Researcher: The target is a Sel1 repeat family protein from Sphingomonas kyeonggiensis: MRIHLLLAATAGLFLTGAPPAVLETRASTAPYCGAAIVEISICLDWWMKRAEHDSLVAKARGGDRDAAATLAEFHMMAGEDRISHGWAVLAAERGHCPSIGGLLSRAEDRRDHAARRKWNQRFRWNKCDRSGARLAK

The starting design is a 91-residue minibinder: MKSRRERAFDEAMDFFRELLDERGVDIDDEDLAEIIELALNGPLREFLRKAREALEGAPKEDRREVLRALQLFRWGGFSPLAFRPAFFLSR

Folding the sequences together gives this model.
Amino acid sequence: MRIHLLLAATAGLFLTGAPPAVLETRASTAPYCGAAIVEISICLDWWMKRAEHDSLVAKARGGDRDAAATLAEFHMMAGEDRISHGWAVLAAERGHCPSIGGLLSRAEDRRDHAARRKWNQRFRWNKCDRSGARLAK
Amino acid sequence: MKSRRERAFDEAMDFFRELLDERGVDIDDEDLAEIIELALNGPLREFLRKAREALEGAPKEDRREVLRALQLFRWGGFSPLAFRPAFFLSR
């Protein structure tokens, strides 16, 4: 009787799949390369754990400028242009000079005069280096 | 007539040749031209595979720097400001 109950409970777990906590743990430690890249061998140079990515998203939404810049780079490396642009704008609006420089360059390349004026003004307001990046080390 | 893409390709070739030489990364001009063409017109997966293959012999830090610059070129087009090493660096 007790053995049958134990087997039924174990079978129930197998029939319903892994517990939510186990699935969440595996998903949170799994390599994440962005939505477009499914082969880990392609993204060896930029992948991160999904939990790591989710933590950066929470930090960036909470105001962390450097988290937003890191996400912009991650999604750029993954070839996710629109997502990268969104994070870059967020970082730039918070005064991240490298992101302002990149958005200025992108606006110039696209001949987007309104975006060029905006990011040039932000570049001056934030006193960014003319190199469009942080001061030389 | 010189198109914006043709100018971007020529400027990218010059920039990436200099970057590769500075980092001691051994990619010949034929392979580099193919990578840049894939960045401009090719599928993402082919671009990434070709770039990874060409960079395989380099130290990880050099691979990441070159690949970052290539992706930045793909993302925002060519601009001397966009290819600075500190672009998008989190600090």

What does the site look like?

Modeller: It is largely helical, with the target's nonpolar Met76 and Met77 among acidic residues such as Glu73 and Asp81. The binder meets it mainly through helices 3, 4 and 5. All structures and outcomes here are computed, so experiments could tell a different story.

Researcher: Would R4N hurt how this binder sticks to the target?

Modeller: No, it is predicted to have no real effect. Binder Arg4, in helix 1, lies against the target's Arg111. Asparagine removes that pairing of like charges but also most of the contact, and the two effects may cancel. The starting design remains our template.

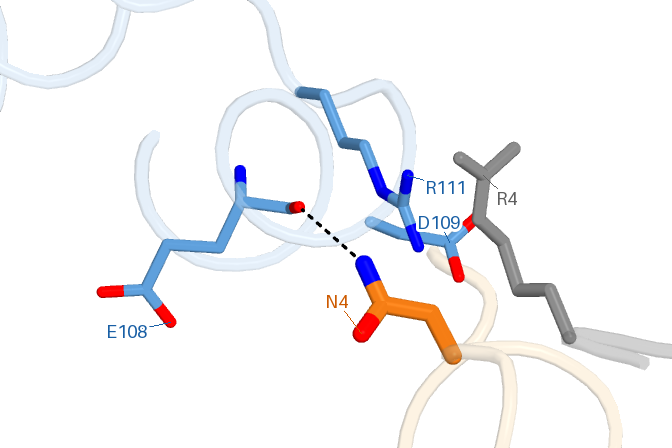
R4N, with the old side chain gray, the new one orange, and target Glu108, Asp109 and Arg111 blue. Only one of the repeated predictions is pictured each time, with dashes for its possible hydrogen bonds; the text counts only contacts that most of the models share.

Researcher: Is it true that L81N would leave binding unaffected?

Modeller: Yes, predicted binding is essentially unaffected. This loop leucine only grazes the target's Arg130, and asparagine finds no lasting partner, so there seems little to lose. The template stays.

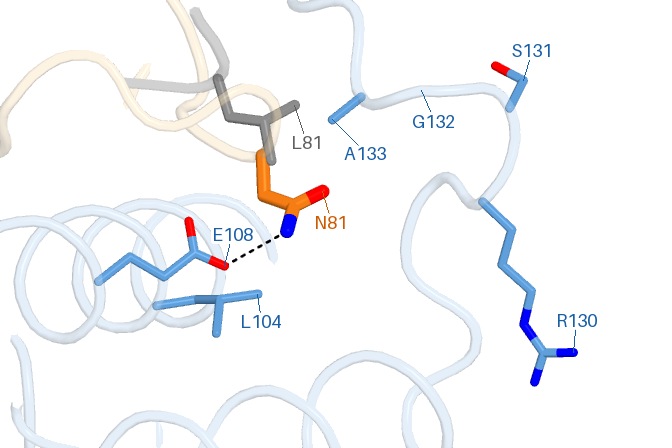
L81N with target Leu104, Glu108 and Arg130.

Researcher: The A86Y design and the template bind about equally. True or false?

Modeller: True, according to the predictions. Alanine in helix 5 just brushes the target's Pro98, while the larger tyrosine rests against it. Binder Phe78 also gains a backbone hydrogen bond to target Asp109. The added contacts bring no clear benefit, and Ala86 stays.

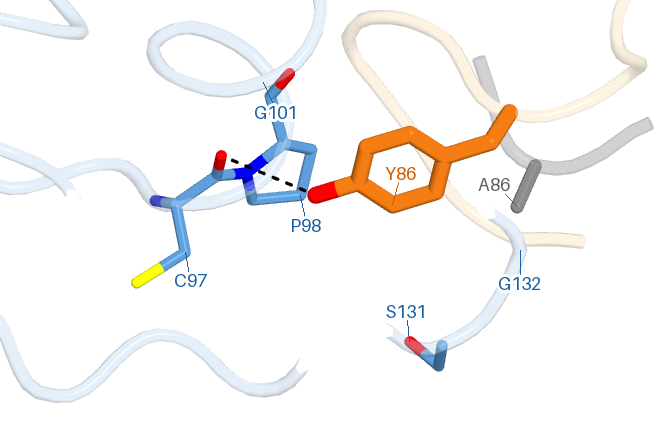
A86Y with target Cys97, Pro98 and Gly101.

Researcher: Assume R4Q and F87N are introduced together. Is binding predicted to drop?

Modeller: No, it is predicted to stay level. Binder Gln4 hardly reaches target Arg111. In helix 5, Phe87 gives up its packing against target Gly102, and the asparagine only skims Pro98 and Ser131. Neither original side chain looks essential, and neither substitution is kept.

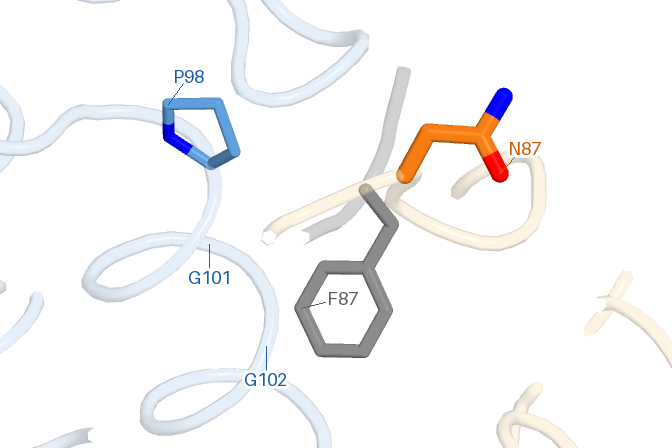
F87N with target Pro98, Gly101 and Gly102.

Researcher: How would you characterise the impact of Q71N on the bound state?

Modeller: The modelled bound state is stabilised. Gln71, in binder helix 4, lies against target Met76 and Met77 and hydrogen-bonds to their backbone. Asparagine keeps the packing without those bonds, and binder Arg45 loses its salt bridge to target Glu39. The shorter amide may fit more comfortably, but the contacts do not explain the gain. This design becomes the template.

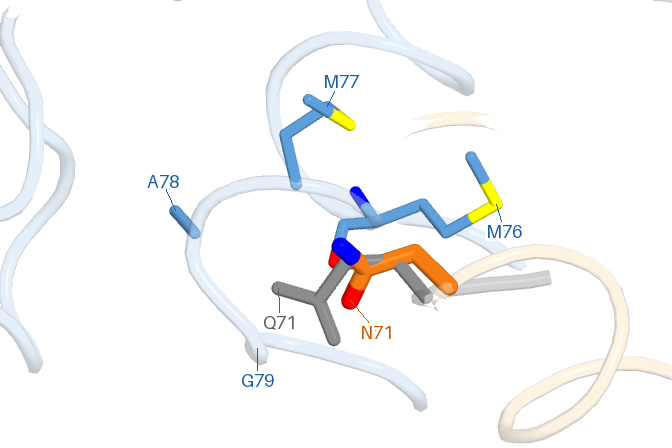
Q71N with target Met76, Met77, Ala78 and Gly79.

Researcher: Any binding penalty from N71I?

Modeller: Yes, a large predicted penalty. Isoleucine still touches both methionines, but nearby binder Arg74 loses the hydrogen bond to the target's Met76 backbone and the salt bridge to Asp81 that it has in the template. Perhaps a branched, nonpolar side chain unsettles its neighbour. Asn71 stays.

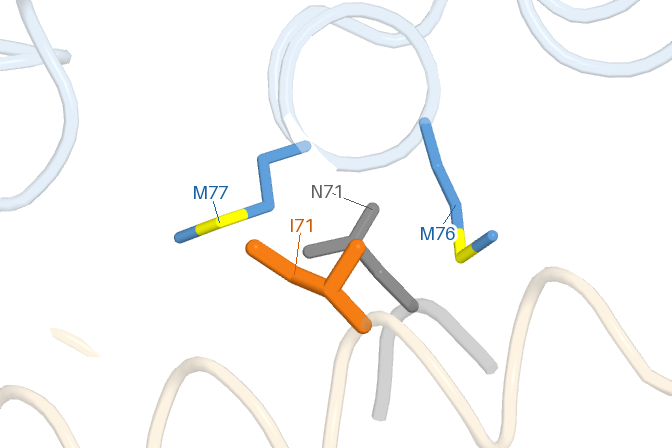
N71I with target Met76 and Met77.

Researcher: Would R74Y together with F88Y hurt binding?

Modeller: Yes, it is predicted to hurt badly, and the design has no reliable bound arrangement. Tyrosine lacks the charge that pairs binder Arg74 with target Asp81, whereas Phe88, in helix 5, has no lasting contact in the template. That casts suspicion on position 74, though the pair cannot settle it. Both are dropped.

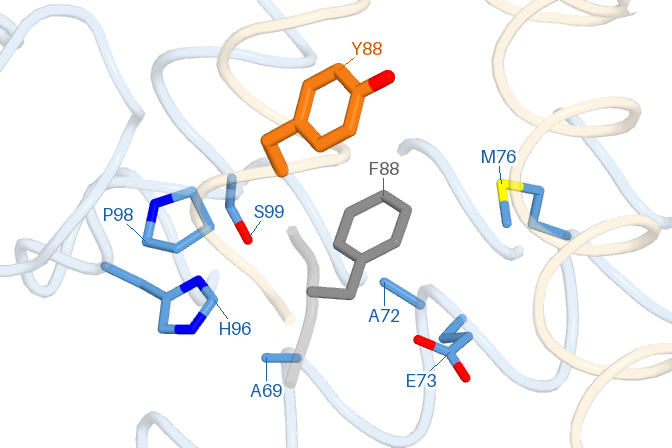
F88Y with target Glu73, Met76, Pro98 and Ser99.

Researcher: Is it true that R74F alone would leave binding unaffected?

Modeller: No, predicted binding falls sharply, and again the binder cannot be placed with confidence. A phenyl ring can neither pair with target Asp81 nor donate a hydrogen bond to the Met76 backbone, which probably accounts for the loss. Arg74 is retained.

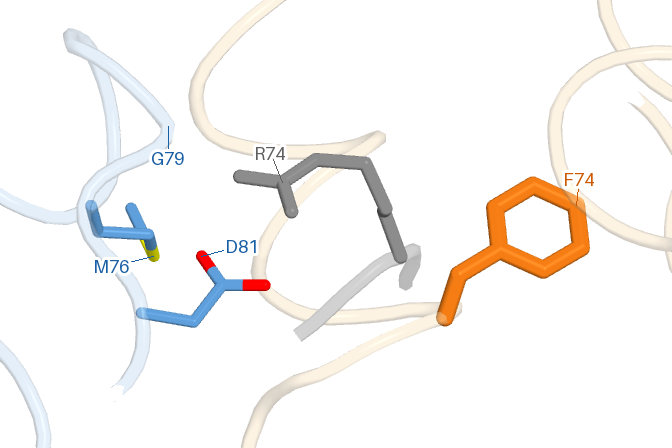
R74F with target Met76, Gly79 and Asp81.

Researcher: The A82T design binds about as well as the template. True or false?

Modeller: True, they are expected to bind about equally. Ala82, in a binder loop, sits against the target's Ser105. Threonine makes only a glancing contact there, and its hydroxyl adds no hydrogen bond to the target. The template keeps alanine.

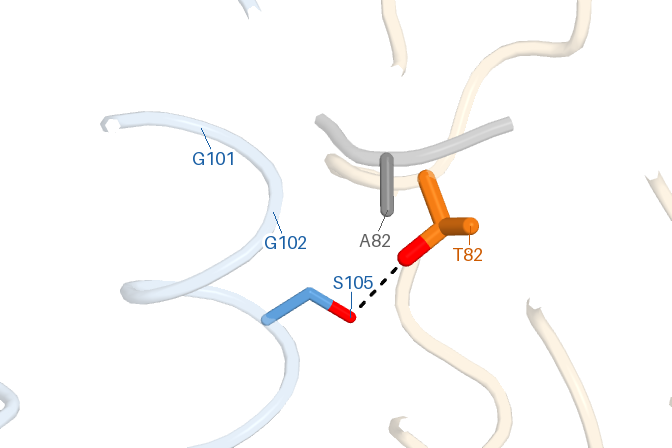
A82T with target Gly101, Gly102 and Ser105.

Researcher: Suppose R74N is introduced. Is binding predicted to drop?

Modeller: Yes, it is predicted to drop steeply, with no dependable placement on the target. Asparagine is polar, but short and uncharged. Since it fares poorly just as phenylalanine does, the likely requirement is arginine's charge and reach toward target Asp81 and the Met76 backbone. The template is unchanged.

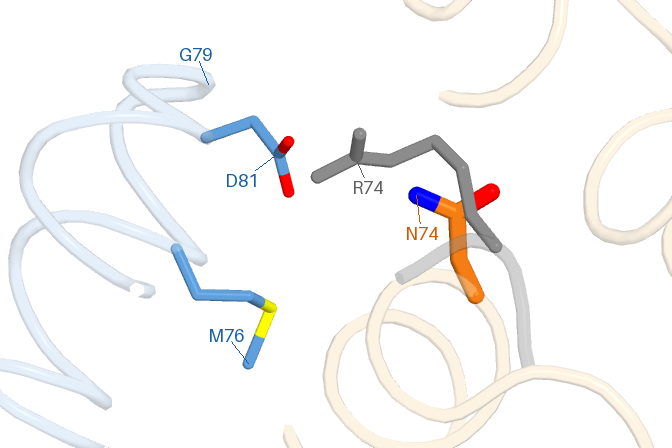
R74N with target Met76, Gly79 and Asp81.

Researcher: What do R68Y and W75Y together do to the bound state?

Modeller: It is strongly destabilised in the prediction. Both sit in helix 4. Tyr68 lies against target Glu73 and both methionines but lacks arginine's salt bridge to Glu73. Tyr75 keeps the tryptophan's contacts with target Met76 and Asp81 while losing His85, Ala88, Gly102 and Arg106. The binder shifts, and its Arg74 loses its polar links. Neither substitution can be blamed alone, and neither is kept.

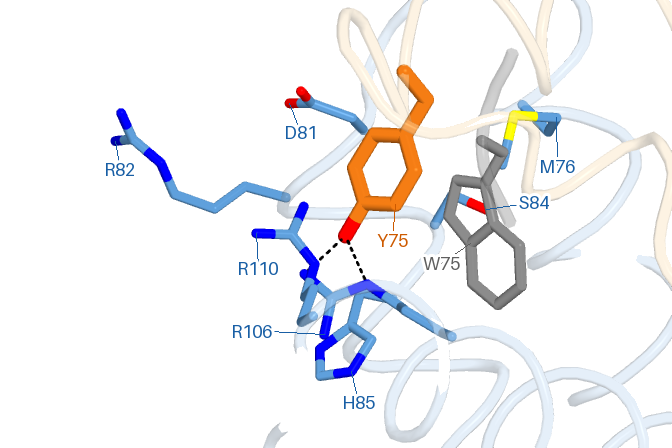
W75Y with target Met76, Asp81, His85 and Arg106.

Researcher: Any binding penalty from L48Q with G76A?

Modeller: None; it is a large predicted bonus. In helix 3, Gln48 keeps leucine's contact with target Ile42 but leaves Trp46. In helix 4, Ala76 preserves glycine's backbone hydrogen bonds to target Ser105 and Arg106, and neighbouring binder Trp75 gains one to the target's Asp81 backbone. Alanine favours helices more than glycine does and may steady this segment, but the credit belongs to the pair. Both enter the template.

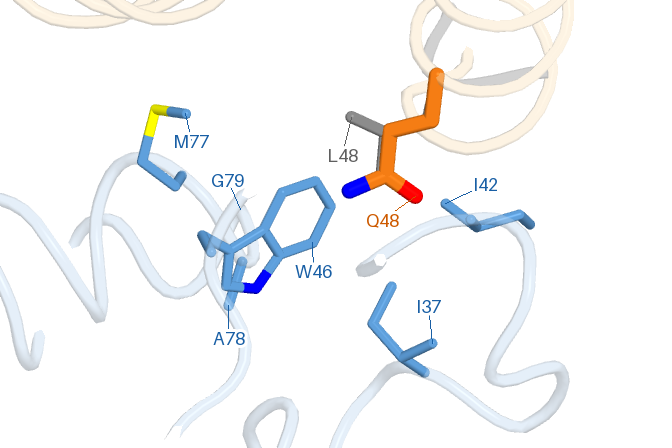
L48Q with target Ile37, Ile42 and Trp46.

Researcher: Would L44F weaken the binder's hold?

Modeller: No, little effect is expected. Leu44, in helix 3, rests on the target's Gly79, and the larger ring reaches Ala78 too. Binder Gln48 gains a hydrogen bond to the target backbone while Trp75 loses one, possibly an even trade. Leu44 stays.

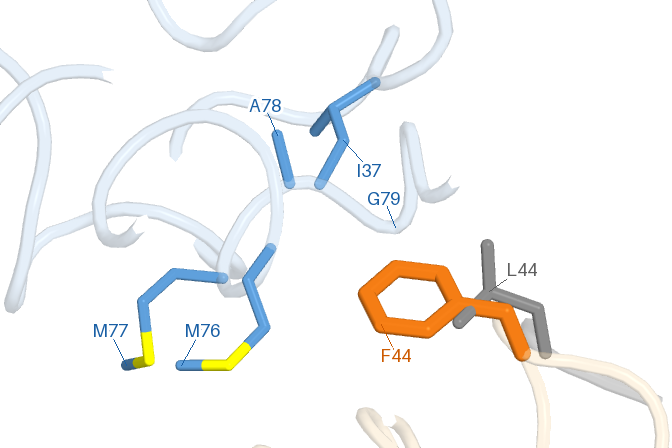
L44F with target Met77, Ala78 and Gly79.

Researcher: Is it true that F88M would leave binding unaffected?

Modeller: No, binding is predicted to rise. Phe88 has no lasting target contact, and methionine only brushes the target's Ala133. Elsewhere, binder Ala76, Ala82 and Leu89 gain packing against target Ser105, Leu104 and Pro98, respectively, although binder Arg68 loses its salt bridge. The flexible side chain may let helix 5 settle closer. This design becomes the template.

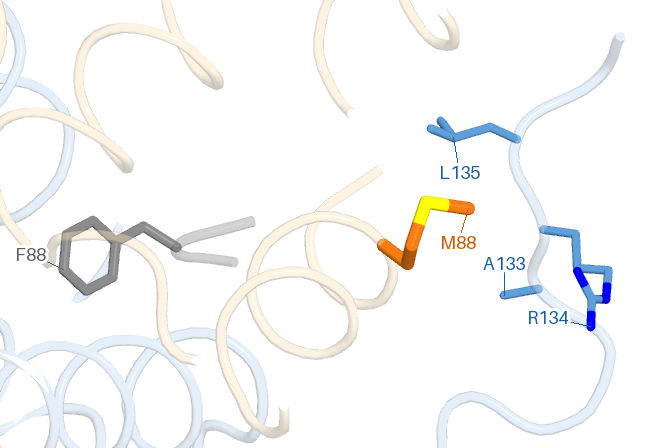
F88M with target Ala133, Arg134 and Leu135.

Researcher: A design with E22D and L72R binds about as well as the template. True or false?

Modeller: False; it is predicted to bind far worse. Position 22, in helix 1, has no steady partner on the target either way. In helix 4, Arg72 keeps leucine's contact with target Met76 and adds a salt bridge to Glu73. However, the binder shifts, and its Ser79, Ala86 and Leu89 lose interactions. Position 72 is the likelier cause, though it is not isolated. Both substitutions are dropped.

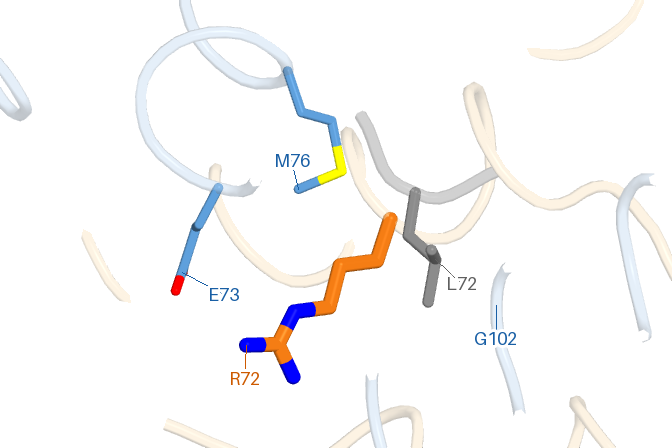
L72R with target Glu73, Met76 and Gly102.

Researcher: Assume W75Y is introduced by itself. Is binding predicted to drop?

Modeller: No, it is predicted to stay level. The smaller ring loses target Ala88, Gly102 and Leu103, along with the hydrogen bonds to Asp81 and Arg106. It still nestles against Met76, Asp81, His85 and Arg106, and a new hydrogen bond to His85 may compensate. The earlier loss with R68Y may therefore reflect that substitution or the combination, although the template has changed since. Trp75 stays.

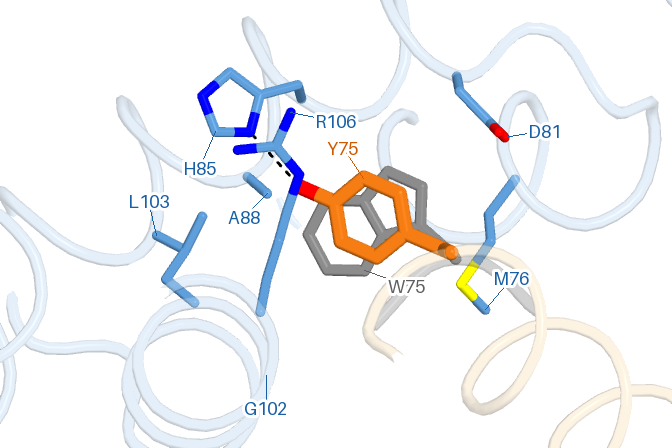
W75Y with target Met76, Asp81, His85 and Ala88.

Researcher: Which design comes out best overall?

Modeller: The one carrying L48Q, Q71N, G76A and F88M, which has a confidently modelled interface and is predicted to bind far better than the start: MKSRRERAFDEAMDFFRELLDERGVDIDDEDLAEIIELALNGPLREFQRKAREALEGAPKEDRREVLRALNLFRWAGFSPLAFRPAFMLSR

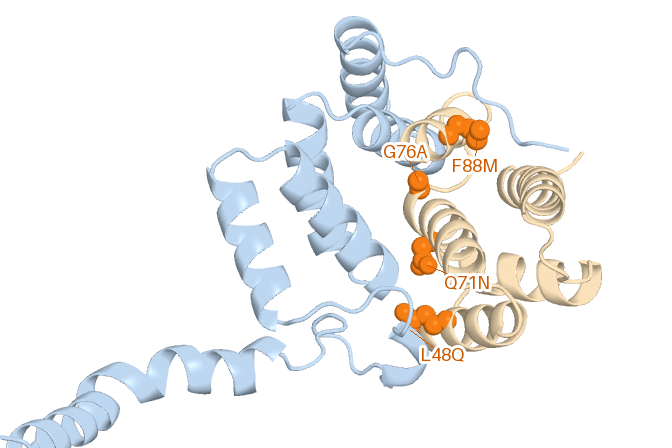
The final complex, with the target pale blue, the binder pale orange and side chains that differ from the start as orange spheres.

Researcher: So what does this target want from a binder?

Modeller: The predictions favour an interface carried by helix 4. They favour arginine at 74, reaching target Asp81 and the Met76 backbone, and asparagine at 71 against the two methionines. Position 75 suits a broad aromatic ring, with tryptophan and tyrosine about equal in the final setting. Alanine at 76 and glutamine at 48 are favoured as a pair, as is flexible methionine at 88, whose benefit appears indirect.

Binder positions 4, 44, 81, 82, 86 and 87 tolerate the substitutions tried without gaining from them. The things to avoid are neutral replacements for Arg74, isoleucine at 71 and, less certainly, tyrosine at 68 or arginine in place of the nonpolar Leu72. The predictions favour keeping the binder seated as it is over adding a contact or salt bridge that comes with a shift.